# Fitting a Nanobody to a Bacterial Response Regulator

## What chemistry does this site ask a binder to meet?

The target is a DNA-binding response regulator from Actinomycetota, perhaps one domain of it. The site mixes demands: a greasy patch (Leu93, Leu129, Ala130, Leu133) lies beside basic Arg134 and Arg140, with His116 and a loop, residues 120 to 128, along one edge. A binder must cover the grease without leaving charges and polar groups unanswered.

Target sequence: MTSLVIASAATLVHVGLSATLGAAPDLVLVGTASTGAQARTLVADLDPDLVLIESHLYDEDPLALAAGLRQDAPHRGVVLIGAGDGQQTVAALEAGLSAYLPSSATVEMLLATIRHAAVAPGSFTAPDLARALRSRYQERQTLSPREGEVLRHLRTGASLSHIAQTLLVSESTVKTYVSRVYDKLGVHDRTQALAAAARVGLL

Starting nanobody sequence: EVQLVESGGGLVQAGGSLRLFCAASGFTISGDDVAWLRQAPGKRREWVALIEDDGSTFYADSVKDRFTISRDNAKNTVSLQMNSLKPEDTAIYFCARIEGSRISLWGQGTQVTVSS

Modelled complex:
């Protein structure tokens, strides 16, 4: 029997995870928390075998919470669920967590990861781990100097015509640089581009 | 039994060099990716270098151009050549076996101390 605490501010996550765990006779949900502070109290009181932390917490950084709970007890498995990007995967590994999963993970993957993390909390499981380690130096991070300048101006809210004036190029040239930045980041609009660039440390 | 054993750590003056070895026993390392990580006192673990099964290498910015990871599949080892060492390189260095989505095996670590 493996005891679990779930931490998430999202009600639908609590309902879905409770139902999923309820169908697994080897797993016992012993508490749920909607905040990091509540999670710390429950973990101190109940000493669960595993803590499952979902990235929607509003009172503190879920990674910092997870790292602290792992550091406090070597026997405790700590699994973080997030967006599934490679930067967060490496951060979870470096924080000493037991696993990092995307929210799109299947029920089978989730249960297998929970079971493994409970018996081997010092190991680390994440999809595409080697690729996540490589992605810190991927060619998508190699914007040209002009592309980097354009990206920085996009963050400030400058119009394409203002960027063109600043860089002493035509507006059509700026559109070409923007298209290349979007392609290299794998996105389709400015909002996505700024979010993607922040995730890989370009901003 | 299945294990990774690190060796080659020690005390060295700043600007010096050390070579670390990671020896696999109980399994063949040639089909696996291998990473080096380190942990300094009071700090979180930091990944340092990765070598893939095909020999491709990747490095953290803090060690790029100073450290070289290599593998010798015939000797079942991975090594880390560390040049131009700085006091901030002081840490316990660990090698880790990566199987697909998981670090399946950690070494016990070897201490590197760089004096100023």
């Amino acid at each position: 029997m493996t005891s679990l605490v779930i931490a998430s501010a999202a009600t639908l996550v609590h309902v879905g995870l409770s139902a999923t765990l309820g169908a697994a006779p080897d797993l016992v949900l012993v508490g749920t928390a909607s905040t990091g502070a509540q999670a710390r109290t429950l973990v101190a009181d109940l000493d669960p075998d595993l803590v499952l932390i979902e990235s929607h917490l509003y009172d503190e950084d879920p990674l910092a919470l997870a790292a602290g709970l792992r550091q406090d007890a070597p026997h405790r498995g700590v699994v973080l669920i997030g967006a599934g990007d490679g930067q967060q995967t490496v951060a979870a590994l470096e924080a000493g967590l037991s696993a990092y999963l995307p929210s799109s993970a299947t029920v089978e993957m989730l249960l297998a990861t929970i079971r493994h993390a409970a018996v081997a909390p010092g190991s680390f499981t994440a999809p595409d781990l080697a690729r996540a380690l490589r992605s810190r130096y991927q060619e998508r991070q190699t914007l040209s100097p002009r592309e980097g300048e354009v990206l920085r101006h996009l963050r400030t809210g400058a119009s394409l015509s203002h960027i063109a004036q600043t860089l002493l190029v035509s507006e059509s040239t700026v559109k070409t640089y923007v298209s290349r930045v979007y392609d290299k980041l794998g996105v389709h609009d400015r909002t996505q581009a700024l979010a993607a660039a922040a995730r890989v440390g370009l901003l | 039994e299945v294990q990774l054993v690190e060796s080659g750590g020690g005390l060295v003056q700043a600007g010096g060099s050390l070579r670390l070895f990671c020896a696999a026993s109980g399994f063949t390392i040639s089909g696996d990716d291998v990473a080096w990580l380190r942990q300094a006192p009071g700090k979180r673990r930091e990944w340092v270098a990765l070598i893939e099964d095909d020999g491709s290498t990747f490095y953290a910015d803090s060690v790029k151009d100073r450290f070289t990871i290599s593998r010798d599949n015939a000797k079942n080892t991975v090594s880390l050549q560390m040049n131009s060492l700085k006091p901030e390189d002081t840490a316990i260095y660990f090698c880790a076996r990566i199987e697909g989505s998981r670090i399946s095996l950690w070494g016990q670590g070897t201490q590197v101390t760089v004096s100023s």

Numbering runs sequentially along each chain, not by an antibody scheme. At the start, the binder's Leu50 and Ile103 cover leucines, Glu52 pairs with Arg134, and Arg102 rests on His116. Every structure here is a computed model, and whether a substitution helps or hurts binding is likewise a computer prediction that no experiment has confirmed. Each round is compared with the reference, the best design so far.

## Round 1: Ser104 to Glu

Problem: Ser104, in CDR3, has no steady contact with the target. Say whether Ser104 to Glu raises predicted binding.

Solution: It does, and by a large predicted margin. Glu104 hydrogen-bonds to the target's His116. An acid probably suits a histidine, which can carry positive charge. Glu104 joins the reference.

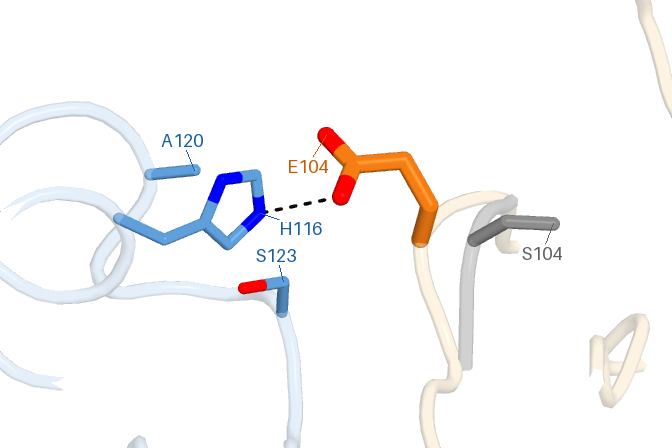
Ser104 to Glu near target His116, Ala120 and Ser123; old side chain gray, new orange, target residues blue. Each close-up shows one of several predicted models, with close polar atoms joined by dashes; the text counts only contacts that most of the models share.

## Round 2: Leu50 to Gln, Phe58 to Asn, Arg102 to His

Problem: In CDR2, Leu50 packs against target Leu133 and Phe58 against Arg134. In CDR3, Arg102 touches His116 and hydrogen-bonds to Thr125. Is it true, as a colleague thinks, that this triple variant binds more poorly than the reference?

Solution: Yes, the colleague's view matches the prediction, and the drop is large. Gln50 and Asn58 keep their neighbours, while His102 keeps Thr125 but leaves His116. Polar side chains probably suit the greasy patch less well, though the three changes cannot be separated. The reference stays.

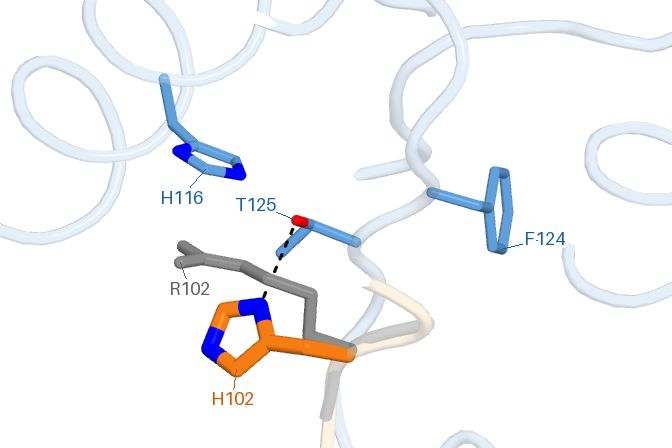
Arg102 to His, with target His116, Phe124 and Thr125.

## Round 3: Glu52 to Trp

Problem: Glu52, in CDR2, forms a salt bridge with target Arg134. Assuming the Glu52 to Trp variant were built, would it beat the reference?

Solution: Probably not; it is predicted to fall far short. The model cannot place Trp52 with confidence, so its new contacts are unknown. What is certain is that tryptophan has no negative charge to offer Arg134, which likely accounts for much of the loss. Glu52 remains.

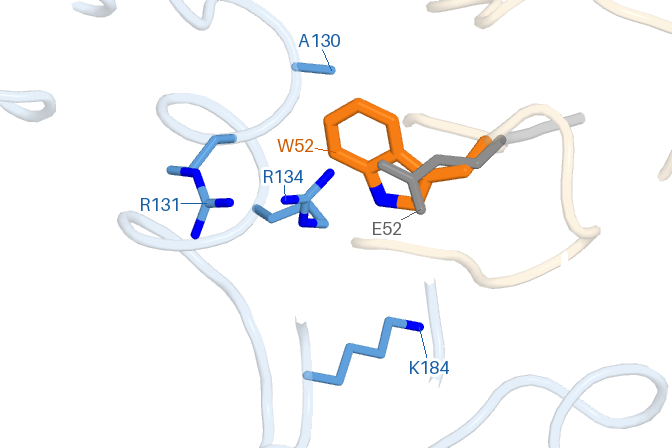
Glu52 to Trp, laid onto the earlier pose, with target Ala130, Arg131, Arg134 and Lys184.

## Round 4: Ser56 to Leu, Arg102 to Leu

Problem: Ser56, in CDR2, has no steady target contact; Arg102 touches His116 and hydrogen-bonds to Thr125. How would you characterise the impact of changing both to leucine on the bound state?

Solution: The bound state is predicted to be destabilised. Leu56 still finds no steady contact. Leu102 rests on His116 but, having no polar group, cannot keep the bond to Thr125, a likely part of the loss. The reference is unchanged.

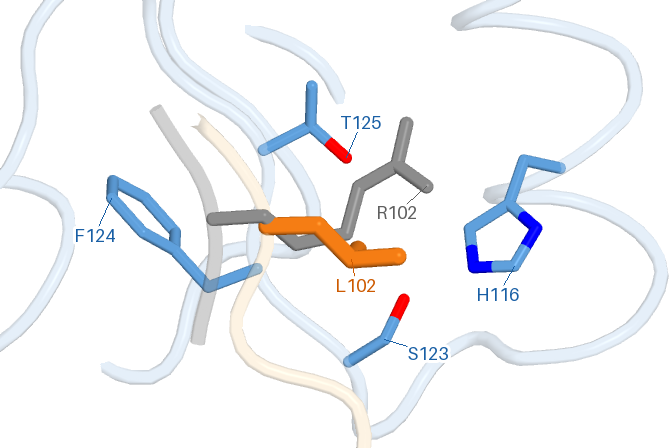
Arg102 to Leu, with target His116, Ser123, Phe124 and Thr125.

## Round 5: Ser56 to Asp, Ser101 to Gly, Glu104 to Ser

Problem: Ser56 touches nothing steadily. In CDR3, Ser101 pairs backbone to backbone with target Ala126, and Glu104 hydrogen-bonds to His116. Say whether the three substitutions together raise predicted binding.

Solution: They don't; they lower it greatly. Asp56 makes no steady contact, Gly101 loses its backbone pairing and only grazes residues 126 to 129, and Ser104 loses His116. Arg102 also drops its bond to Thr125. Weaker polar anchoring along the loop is the likely cause, shared among changes that cannot be told apart. The reference stands.

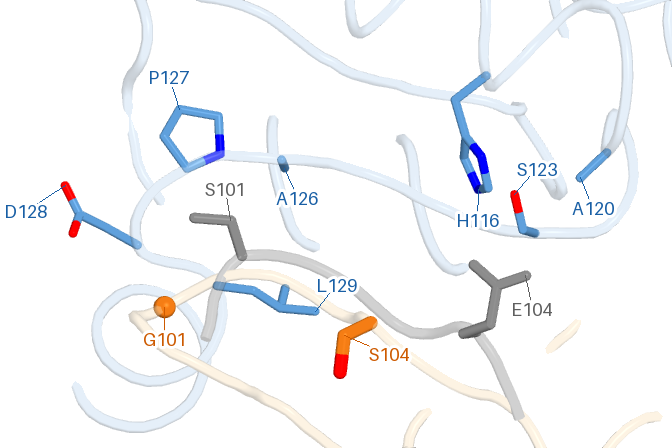
Ser101 to Gly and Glu104 to Ser, with target His116, Ala120, Ser123 and Ala126 to Leu129.

## Round 6: Tyr59 to Asp, Ser101 to Asp

Problem: Tyr59, at the end of CDR2, only grazes target Tyr137, while Ser101 pairs with the backbone of Ala126. Does this double variant bind more poorly than the reference, as a colleague suspects?

Solution: No, it is predicted to bind more strongly. Asp101 keeps the Ala126 pairing, touches Pro127, and hydrogen-bonds through its side chain to the backbone of Asp128. Asp59 still only grazes Tyr137, but neighbouring Asp61 now touches Arg140. The extra polar bond probably helps, though the pair is untested separately. Both aspartates join the reference.

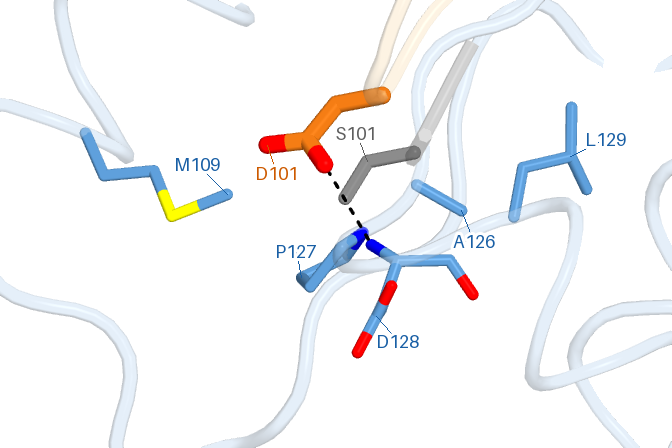
Ser101 to Asp, with target Met109, Ala126, Pro127, Asp128 and Leu129.

## Round 7: Asp33 to Glu, Ile98 to Phe, Asp101 to Asn

Problem: Asp33, in CDR1, grazes target Ala130. Ile98, in CDR3, packs against Leu129, and Asp101 holds Ala126, Pro127 and Asp128. If this variant were built, would it outdo the reference?

Solution: Probably not; it is predicted to fall short. Yet Glu33 grazes Ala130 as before, Phe98 gains Ala130 and Leu133, and Asn101 keeps every contact of its predecessor. The contacts do not explain the loss. The reference holds.

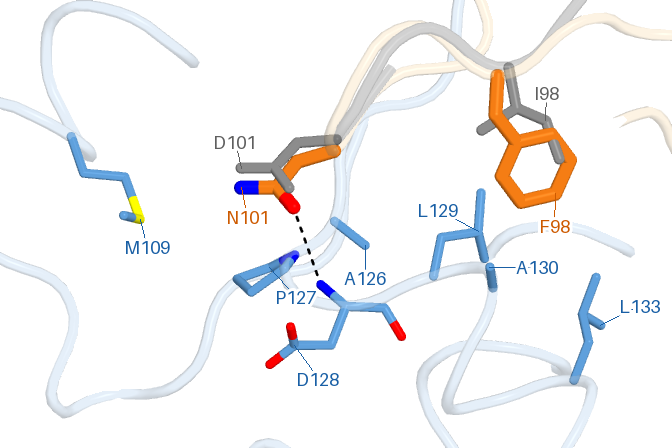
Asp101 to Asn and Ile98 to Phe, with target Met109, Ala126 to Ala130, and Leu133.

## Round 8: Ile98 to Pro

Problem: Ile98 packs against target Leu129. What does Ile98 to Pro do to the bound state?

Solution: The bound state is predicted to be strongly destabilised. Pro98 leaves Leu129 and only brushes Leu133. Proline's smaller, rigid ring probably covers this greasy spot poorly. Ile98 stays.

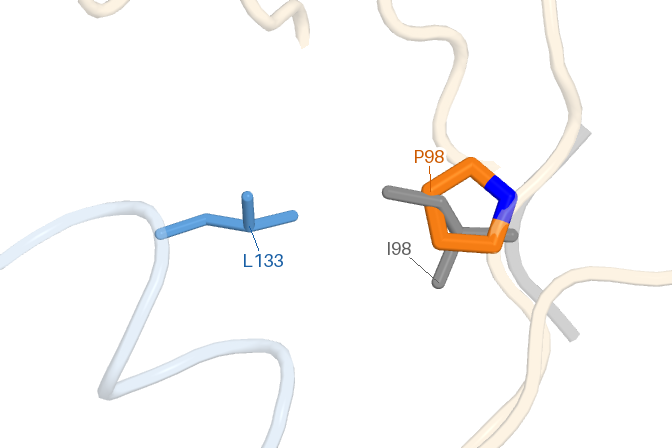
Ile98 to Pro, old binder laid onto the new pose, with target Leu133.

## Round 9: Phe58 to Glu, Asp59 to Ile, Asp101 to Lys

Problem: Phe58 packs against target Arg134 and Tyr137, Asp59 grazes Tyr137, and Asp101 holds residues 126 to 128. Say whether this triple substitution improves predicted binding.

Solution: It doesn't; it lowers it by a wide margin. Glu58 loses Tyr137, Ile59 merely grazes Ser135, and Lys101 keeps the Ala126 backbone pairing but gives up Pro127 and Asp128. Asp61 also loses its salt bridge with Arg140. Removing acids near basic residues may contribute, but the changes came together. The reference is kept.

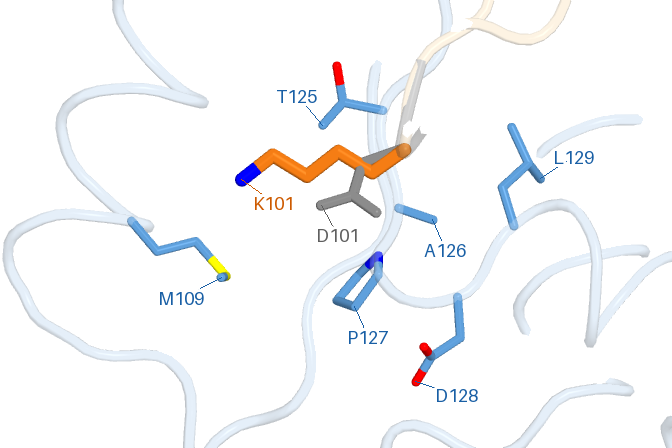
Asp101 to Lys, with target Met109 and Thr125 to Leu129.

## Round 10: Glu99 to Gln

Problem: Glu99, in CDR3, has no steady contact with the target. A colleague thinks Glu99 to Gln binds more poorly than the reference. Is that so?

Solution: No, predicted binding is comparable. Gln99 makes no steady contact either, so losing the charge here probably matters little. With nothing gained, Glu99 remains.

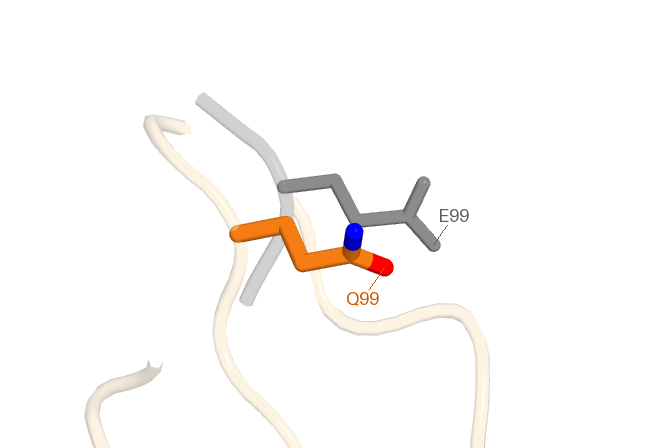
Glu99 to Gln, with no target residue close enough to be drawn.

## Round 11: Ala35 to Met, Ser56 to Asp, Thr57 to Ala

Problem: Ala35, in CDR1, and Ser56 and Thr57, in CDR2, all lack steady target contacts. Would the triple variant, if built, beat the reference?

Solution: Most likely, yes; the prediction is a plain gain. Met35 reaches Leu93 and Leu133, whereas Asp56 and Ala57 still touch nothing steadily. Leu37 and Ile103 give up Leu93, while Leu50 gains Ala130. A longer greasy side chain probably suits the leucine patch, though the other two changes may contribute. All three join the reference.

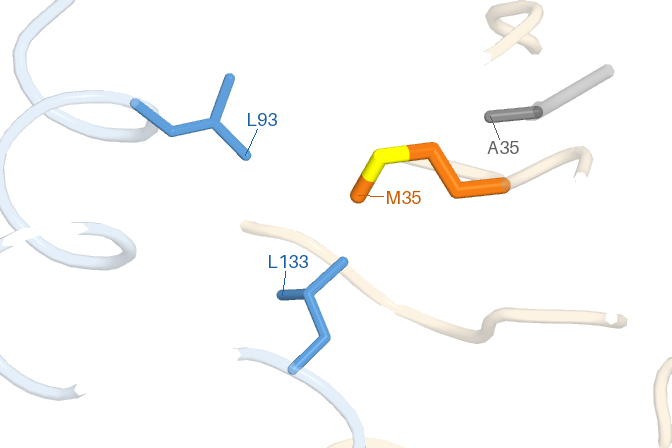
Ala35 to Met, with target Leu93 and Leu133.

## Round 12: Glu52 to Asn, Asp59 to Arg, Ile103 to Met

Problem: Glu52 pairs with target Arg134, and Asp59 now forms a salt bridge with Arg140. Ile103, in CDR3, packs against Leu129 and pairs with the backbone of Phe124. How do these substitutions affect the bound state?

Solution: It is predicted to be strongly destabilised, and the pose shifts. Asn52 only grazes Arg134, Arg59 has no steady contact, and Met103 keeps the Phe124 pairing but trades Leu129 for Leu93. Losing two acids that face arginines is a likely cause, though Met103 is not cleared. The reference stays.

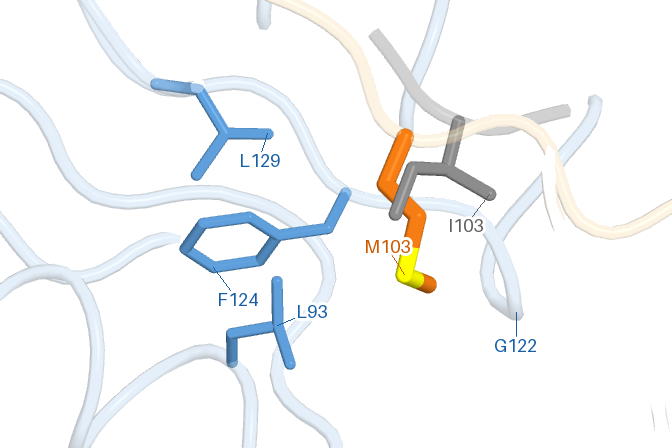
Ile103 to Met, with target Leu93, Gly122, Phe124 and Leu129.

## Round 13: Asp33 to Asn, Phe58 to Gln, Ile98 to Glu

Problem: Asp33 grazes target Ala130, Phe58 packs against Arg134 and Tyr137, and Ile98 covers Leu129. Say whether replacing all three raises predicted binding.

Solution: It doesn't; it lowers it sharply. Asn33 still grazes Ala130, Gln58 loses Tyr137, and Glu98 still lies against Leu129. A charged side chain is probably a poor partner for that leucine, but no change is isolated. The reference carries on.

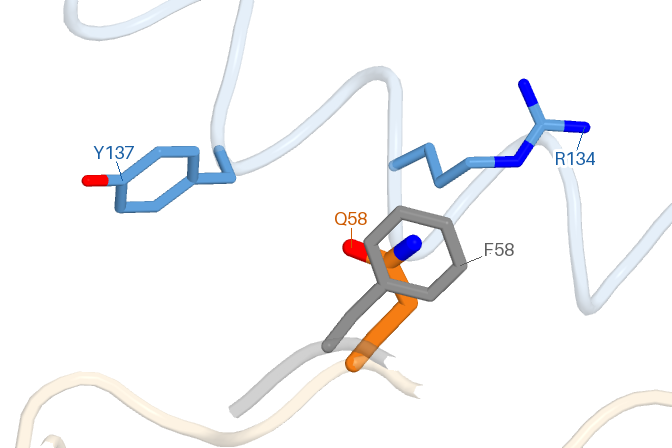
Phe58 to Gln, with target Arg134 and Tyr137.

## Round 14: Leu50 to Ile, Phe58 to Tyr, Asp59 to Glu

Problem: Leu50 packs against target Ala130 and Leu133, Phe58 against Arg134 and Tyr137, and Asp59 forms a salt bridge with Arg140. Is a colleague right to expect poorer binding than the reference?

Solution: Yes, the prediction agrees. Ile50 and Tyr58 keep their contacts, but Glu59 loses Arg140 and only grazes Tyr137. The longer acid seems not to fit where aspartate does, a tentative reading of a combined change. The reference is retained.

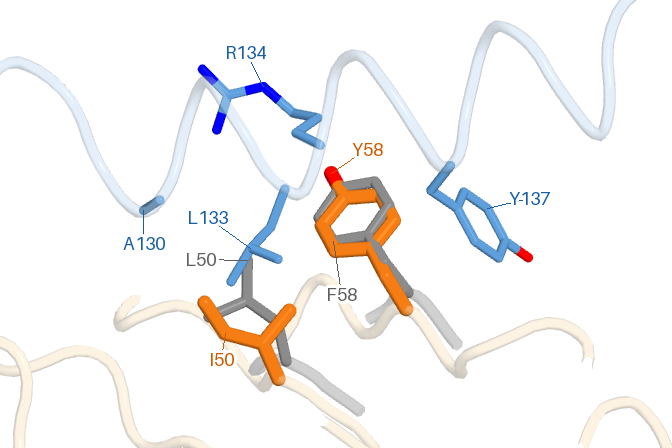
Phe58 to Tyr and Leu50 to Ile, with target Ala130, Leu133, Arg134 and Tyr137.

## Round 15: Glu104 to Gln

Problem: Glu104 touches target His116 and hydrogen-bonds to it. Would Glu104 to Gln, if built, surpass the reference?

Solution: Probably not; it is predicted to fall far short. Gln104 has no steady contact, and Asp101 loses its bond to the Asp128 backbone. Glutamine is nearly the same size as glutamate, so the missing negative charge is the likely culprit. Glu104 stays.

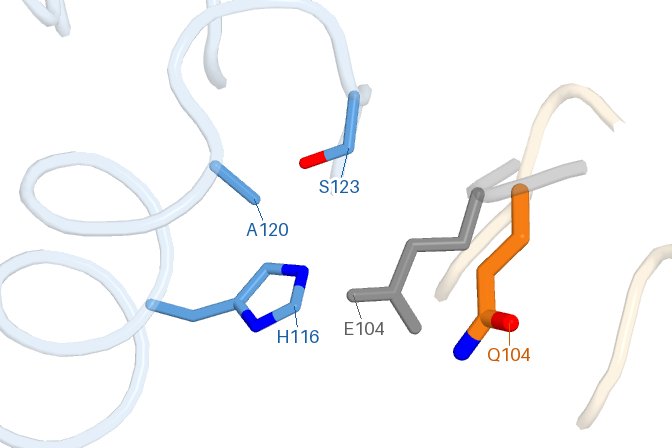
Glu104 to Gln, with target His116, Ala120 and Ser123.

## Round 16: Arg102 to Tyr

Problem: Arg102 touches target His116 and hydrogen-bonds to Thr125. What is the effect of Arg102 to Tyr on the bound state?

Solution: The bound state is predicted to be destabilised. Tyr102 lies against both His116 and Thr125 but forms no hydrogen bond with Thr125. That lost bond is a likely reason, even though the backbone of Asp101 gains one to the same threonine. Arg102 remains.

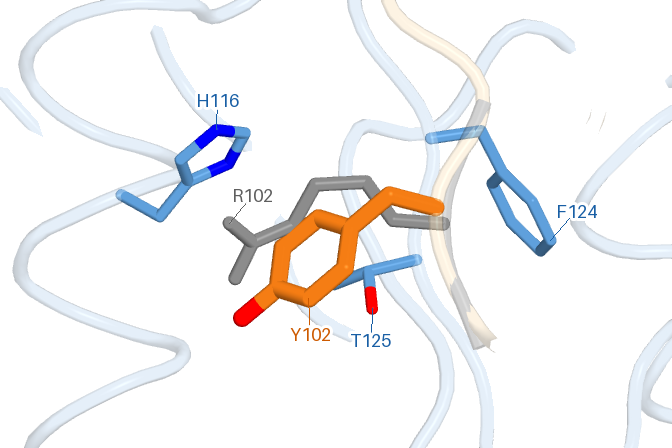
Arg102 to Tyr, with target His116, Phe124 and Thr125.

## Round 17: Leu50 to Asp, Asp59 to Ser, Glu104 to Trp

Problem: Leu50 covers target Ala130 and Leu133, Asp59 pairs with Arg140, and Glu104 bonds to His116. Say whether this triple substitution strengthens predicted binding.

Solution: It doesn't; it weakens it greatly, and the pose shifts. Asp50 gains a salt bridge with Arg134 but leaves the greasy patch, Ser59 only grazes Tyr137, and Trp104 barely meets His116 and Ser123. The new salt bridge probably cannot repay the contacts given up. The reference stays.

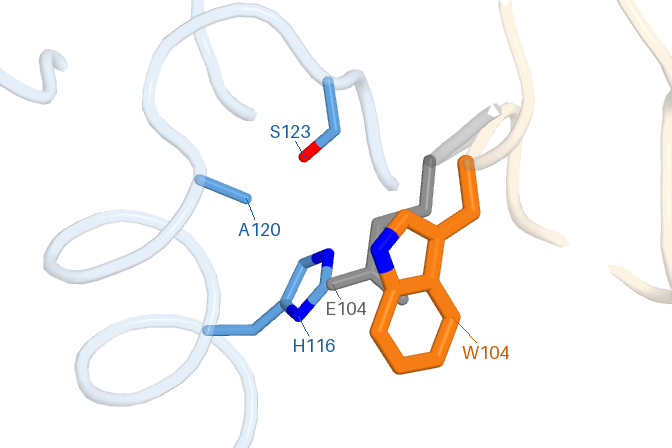
Glu104 to Trp, with target His116, Ala120 and Ser123.

## Which design stands at the end?

The best design is the reference set in round 11, predicted to bind far better than the start. It carries Met35, Asp56, Ala57, Asp59, Asp101 and Glu104.

Final sequence: EVQLVESGGGLVQAGGSLRLFCAASGFTISGDDVMWLRQAPGKRREWVALIEDDGDAFDADSVKDRFTISRDNAKNTVSLQMNSLKPEDTAIYFCARIEGDRIELWGQGTQVTVSS

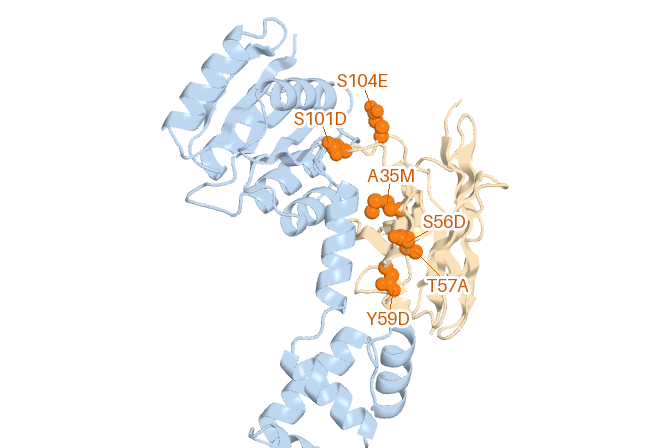
The whole final complex, target pale blue and binder pale orange, with side chains that differ from the start as orange spheres.

## What does this target want from a binder?

The predictions favor an acid at 104 most clearly: glutamate facing His116 gains on its own, and glutamine alone loses. They favor glutamate at 52, opposite Arg134, where tryptophan alone fails. At 102 they favor arginine, which both touches His116 and bonds to Thr125; histidine, leucine and tyrosine each give up part of that.

The greasy patch favors nonpolar side chains: leucine at 50, isoleucine at 98 and probably methionine at 35. Proline at 98 is worth avoiding, and polar or charged replacements at 50 and 98 appear only in losing combinations. So does phenylalanine at 98, so more grease is not always better. Phenylalanine at 58 and isoleucine at 103 are also best kept, though no single change tests them.

Aspartate at 59, near Arg140, and at 101, along the loop, looks favorable, but the two arrived together and their shares are unknown. Position 99, away from the target, tolerates the loss of its charge.